# Shaping a nanobody against a TetR/AcrR family protein

The target is a protein from Negativicutes that contains a TetR/AcrR family transcriptional regulator C-terminal domain. The binding site is mostly helical, with nonpolar patches set among charged side chains.

Target sequence: MITRQTTKEILAASIMELAKRKSVDKITVKEIAGNCNLTSPTFYHHFQDKYQLLAWIYNRKLEALFTSASGIVSWHQMLMAVCSPLQDNRAFYSNVLKNTAGQTSFRYRTNDYAIALLVKCLQECNGGKKLPADILFFLRFYMRACSETINDWFLEGEKISLEELTALLDAAMPEPLEPYLKPQPGLAAGNLQNGF

The starting binder is a 121-residue nanobody: EVQLVESGGGLVQPGGSLRLSCAASGRNFDLFDMGWFRQAPGKGRELVASIFFNGDSTYYPDSVEGRFTISRDNAKRMVYLQMNSLRAEDTAVYYCAAEDVLSYSDDYDYWGQGTQVTVSS

Numbering runs sequentially along each chain, not by an antibody scheme. All structures and binding effects here are computed rather than measured.

At the start, binder residues L31 and F53 rest on the target helix bearing Y113 and A116, while the CDR3 loop reaches toward the target's K130 and R140. Each variant is built on the best design so far, the current lead.

## 1. L102→Y and Y104→V

Do L102→Y and Y104→V, both in CDR3, exceed, retain or fall short of the starting design's binding? They are predicted to fall short.

Tyrosine 102 stays beside the target's I115 and hydrogen-bonds to the backbone of D112, but leucine's backbone hydrogen bond to R140 disappears. The small valine at 104 touches the target's A133 instead of L136 and F137. Binder residues D30 and R77 also lose hydrogen bonds, so the cost may be spread widely.

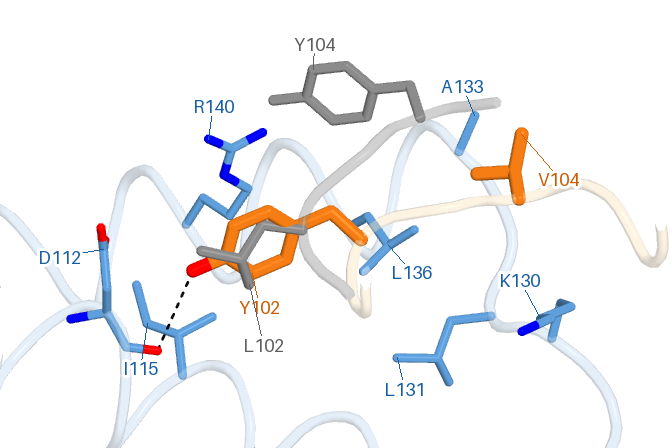
L102→Y and Y104→V near target residues D112, I115, A133 and R140, with old side chains gray, new ones orange and target residues blue. Throughout, dashed lines are the polar contacts of just the one model drawn; the discussion ignores those that don't recur across predictions.

## 2. L31→F and D106→G

Does combining L31→F in CDR1 with D106→G in CDR3 weaken the interaction? Yes, the predicted weakening is large.

Phenylalanine meets the same target residues as leucine, D112 and Y113, and position 106 only grazes the target's K130 either way. The binder's R77 loses its hydrogen bond to target Q48, but the contacts hardly explain so large a drop.

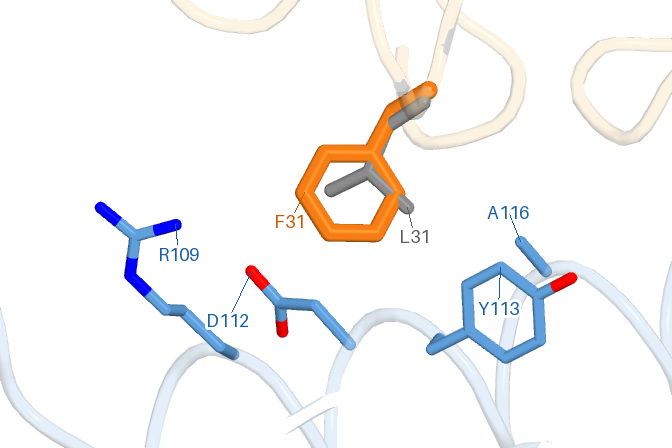
L31→F beside target residues D112, Y113 and A116.

## 3. F52→H and S57→K

Do the CDR2 replacements F52→H and S57→K leave the target bound more firmly? Yes, the prediction is a firmer hold, and this variant becomes the current lead.

Histidine keeps phenylalanine's contact with the target's K120 but gives up E124. Lysine 57 forms a salt bridge with that glutamate, where serine had no lasting partner. The new charge pair is a plausible source of the gain, though the two changes are not tested apart.

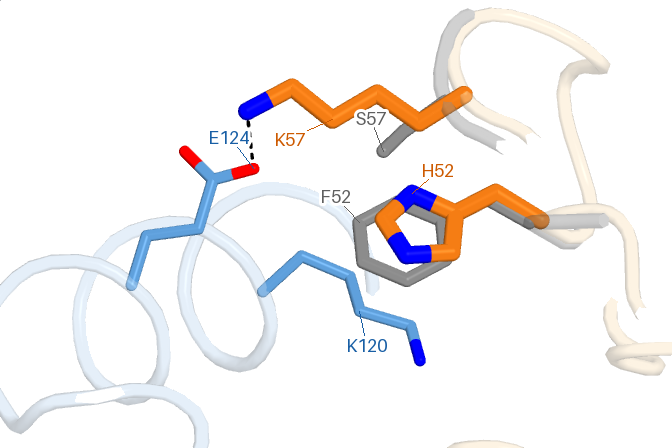
F52→H and S57→K with target residues K120 and E124.

## 4. H52→W

How does H52→W compare with the current lead? It is predicted to bind better, and it is carried forward.

Tryptophan spans the target's K120 and E124, whereas histidine reaches only K120. Both target side chains have nonpolar stems beneath their charged tips, and the broader ring probably covers these better. The binder's N54 also comes to rest on target Y113.

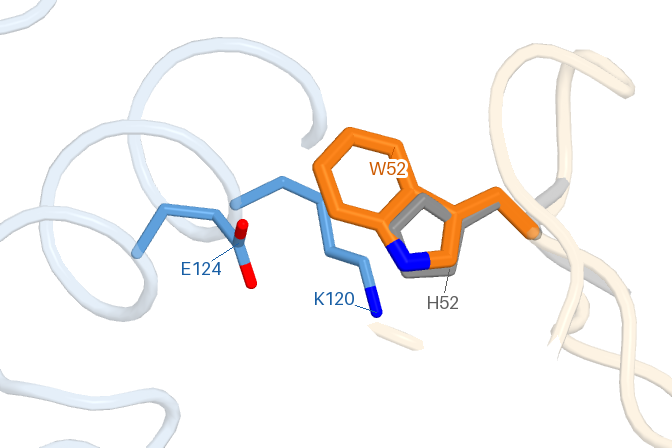
H52→W alongside target residues K120 and E124.

## 5. F53→Y and L102→D

Is the interaction weakened by F53→Y in CDR2 together with L102→D? Yes, predicted binding drops sharply, and the variant cannot be placed reliably on the target.

In the current lead, F53 nestles among the target's Y113, A116, L117 and K120, while L102 lies against D112, I115, A116 and R140. A hydroxyl might crowd the first site, and a carboxylate might be unwelcome beside I115 and the acidic D112. Without a trustworthy structure, both ideas remain guesses.

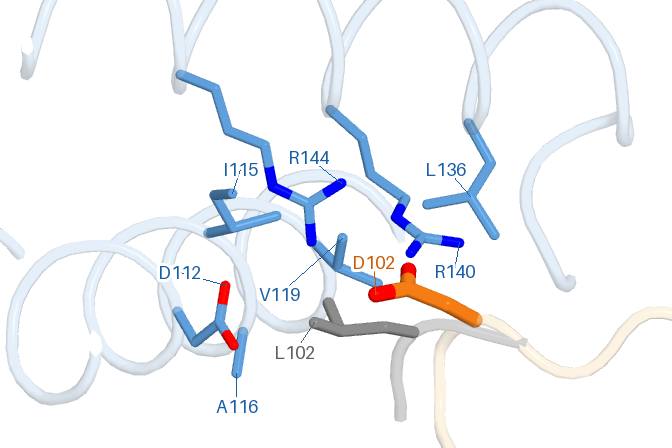
L102→D, with the variant laid onto the earlier design's pose, near target residues D112, I115 and R140.

## 6. L102→M and S105→Y

With L102→M and S105→Y in CDR3, is the target held more firmly? No, the modelled hold is looser.

Methionine preserves the contacts with target I115 and R140 but lets go of D112 and A116, so leucine's branched shape may fill this spot better. Tyrosine 105 also loses the backbone hydrogen bond that serine makes to target K130. Either loss could matter.

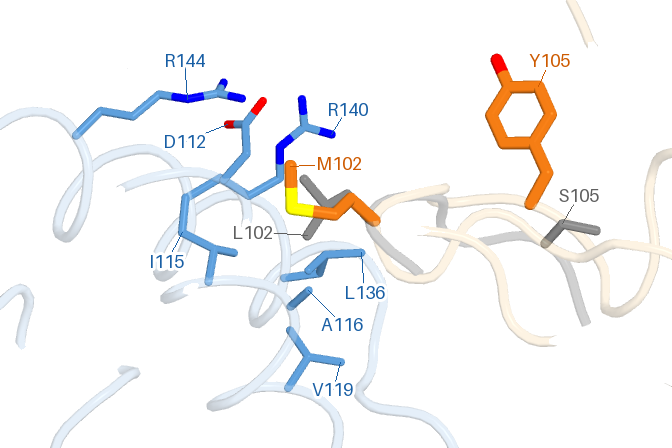
L102→M and S105→Y, shown with target residues D112, I115, A116 and R140.

## 7. L31→F and K57→H

Does a variant with L31→F and K57→H keep up with the current lead? No, its predicted binding falls short.

Phenylalanine again adds no partners beyond the target's D112 and Y113. Histidine, shorter than lysine and mostly uncharged, drops the salt bridge to target E124. That is the most visible loss, although the ring at 31 may share the blame.

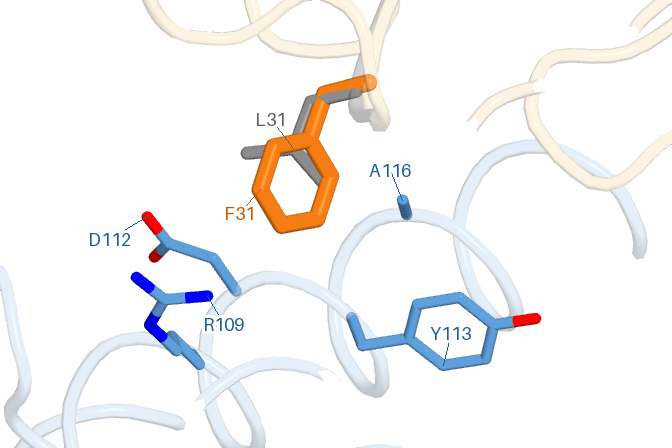
L31→F next to target residues R109, D112, Y113 and A116.

## 8. L31→N and F53→L

Do L31→N and F53→L weaken the interaction? Yes, by a wide margin in the prediction.

The polar asparagine only brushes the target's D112, Y113 and A116. Leucine 53 keeps Y113, A116 and L117 but no longer reaches K120, and the binder's N54 loses contact with Y113. Together the replacements seem to strip too much nonpolar cover from this helix.

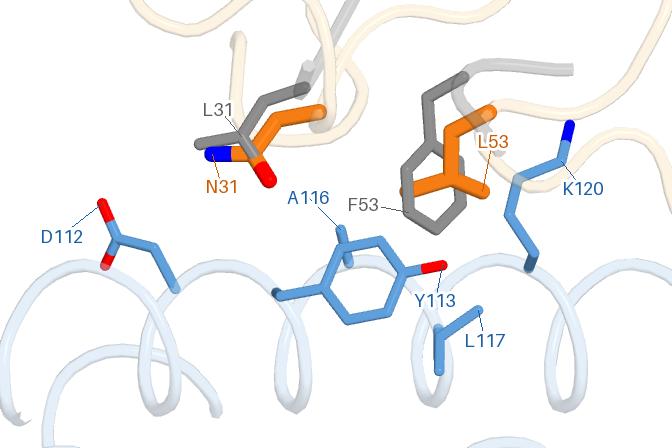
L31→N and F53→L with target residues D112, Y113, A116, L117 and K120.

## 9. Y104→Q and D106→E

Do Y104→Q and D106→E give a firmer grip? No, the computed grip is about the same, and the current lead stays.

In the lead, Y104 leans on the target's A133. Glutamine instead lies against K130 and L136 and hydrogen-bonds to Q123 and the backbone of L131. Glutamate 106 finds no regular partner, and the binder's D30 and N54 lose contacts, so gains and losses may cancel.

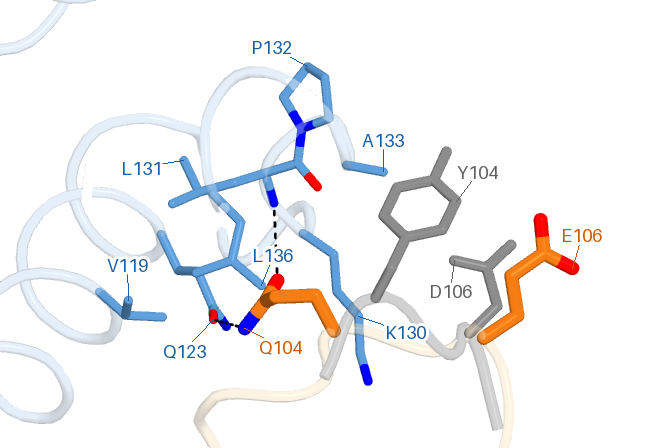
Y104→Q and D106→E near target residues Q123, K130, L131 and L136.

## 10. D56→S

Does D56→S in CDR2 beat, match or trail the current lead? It roughly matches it in predicted binding and is not kept.

Aspartate 56 sits near the target's E63, a like charge. Serine removes that pairing without making a contact of its own. Any repulsion is probably mild, perhaps because water screens it.

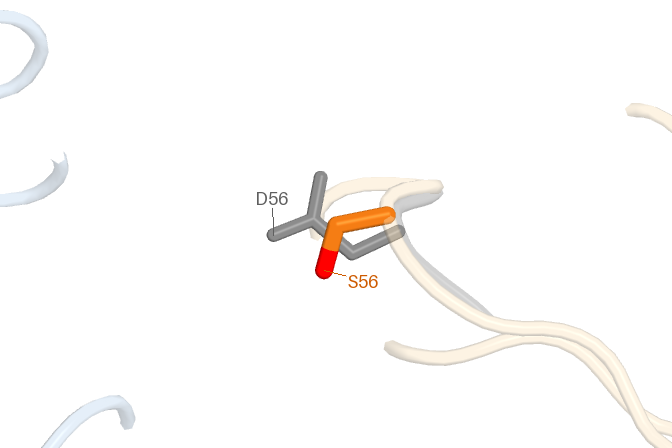
D56→S, with no target residue close enough to be drawn.

## 11. L31→I and E99→D

Does the interaction suffer from L31→I plus E99→D in CDR3? No, it is predicted to tighten, making this the current lead.

Isoleucine, which branches closer to the backbone than leucine, keeps the target's D112 and Y113 and adds A116. The shorter aspartate preserves the salt bridge to target K130. Binder Y104 gains a hydrogen bond to R140, and framework N74 a backbone one to Q52, while binder N54 and L102 lose some contact. The overall fit seems to improve, but neither replacement can claim sole credit.

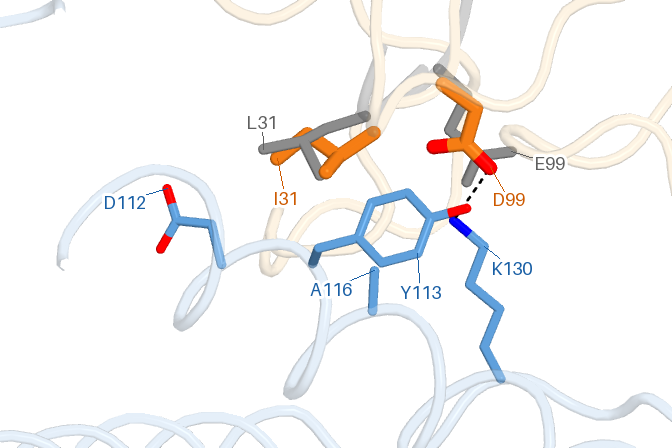
L31→I and E99→D with target residues D112, Y113, A116 and K130.

## 12. N54→H and D99→E

Do N54→H in CDR2 and D99→E secure the target more firmly? No, less firmly, according to the prediction.

Histidine presses against the target's E63 and L117, which asparagine only skims, and glutamate 99 still pairs with target K130. These contacts do not explain the decline. Touching more of the target is no guarantee of a better result.

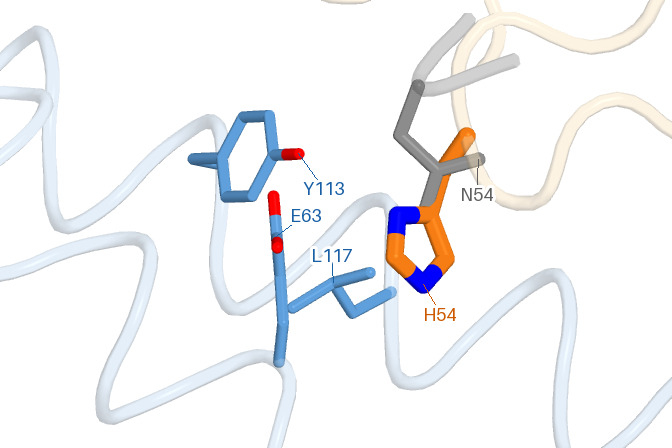
N54→H beside target residues E63, Y113 and L117.

## 13. L102→K and Y104→L

Where do L102→K and Y104→L stand against the current lead? They fall below it in predicted binding.

Lysine keeps leucine's partners and adds a salt bridge to the target's D112, though it brings a positive charge near R140. Leucine 104 retains target L136 and F137 but loses A133 and R140, including tyrosine's hydrogen bond. The binder's I31 also leaves target A116. The new salt bridge apparently cannot offset all this.

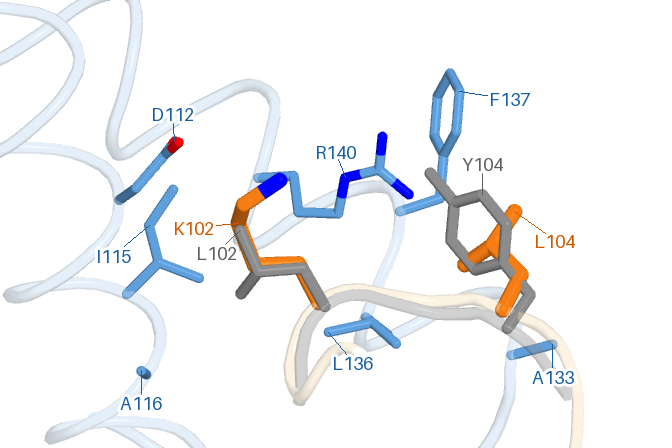
L102→K and Y104→L among target residues D112, I115, L136, F137 and R140.

## 14. D33→E and K57→N

Do D33→E in CDR1 and K57→N loosen the interaction? Yes, the computed loss is large.

Glutamate 33 keeps aspartate's salt bridge to the target's K120. The short, neutral asparagine at 57 scarcely reaches target E124, so that salt bridge vanishes. This echoes the K57→H variant, although the longer acid at 33 may contribute too.

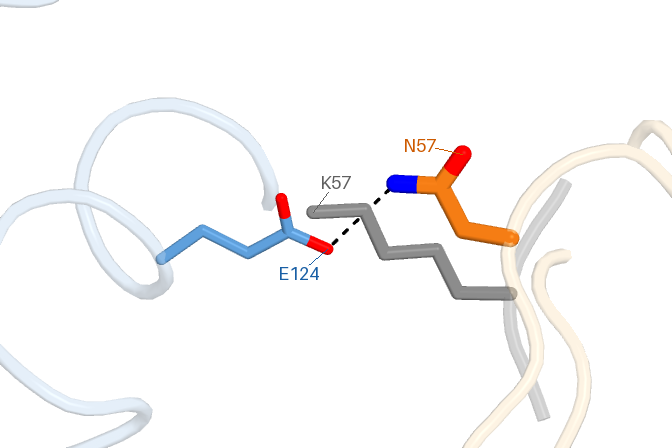
K57→N with target residue E124.

## 15. D99→Y

Does D99→Y leave the target bound more firmly? No, it is predicted to be held about as firmly, so the current lead stays.

Tyrosine trades the salt bridge with target K130 for a hydrogen bond, and the binder's S105 loses its backbone hydrogen bond to the same lysine. A neutral polar partner therefore seems sufficient here.

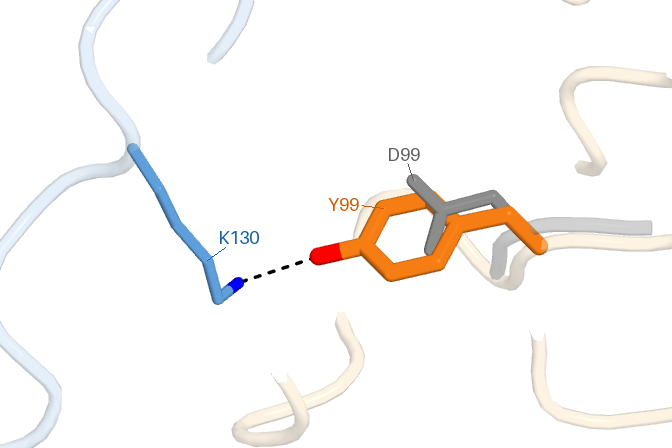
D99→Y beside target residue K130.

## What this target wants

The best design is variant 11, which carries L31→I, F52→W, S57→K and E99→D. It is predicted to bind far better than the start, with a confidently modelled interface.

Final sequence: EVQLVESGGGLVQPGGSLRLSCAASGRNFDIFDMGWFRQAPGKGRELVASIWFNGDKTYYPDSVEGRFTISRDNAKRMVYLQMNSLRAEDTAVYYCAADDVLSYSDDYDYWGQGTQVTVSS

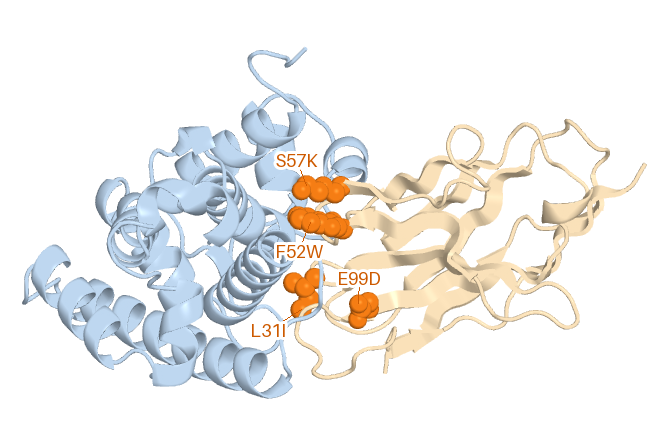
The final complex, with the target pale blue, the binder pale orange and side chains that differ from the start as orange spheres.

The predictions favor nonpolar cover for the target's D112–K120 stretch: a branched aliphatic residue at binder position 31, phenylalanine at 53 and leucine at 102. They also favor a broad aromatic ring at 52 across target K120 and E124, and a long, positive side chain at 57 to pair with E124.

Around this core, binder D33 pairs with target K120, and Y104 covers L136 and F137 while hydrogen-bonding to R140. Position 99 accepts a charged or neutral polar partner for target K130, and 56 tolerates losing its charge.

The predictions argue against phenylalanine or asparagine at 31, replacing F53 or L102, removing the charge at 57, and putting valine or leucine at 104. These warnings all come from paired replacements, so the cost of each one alone remains uncertain.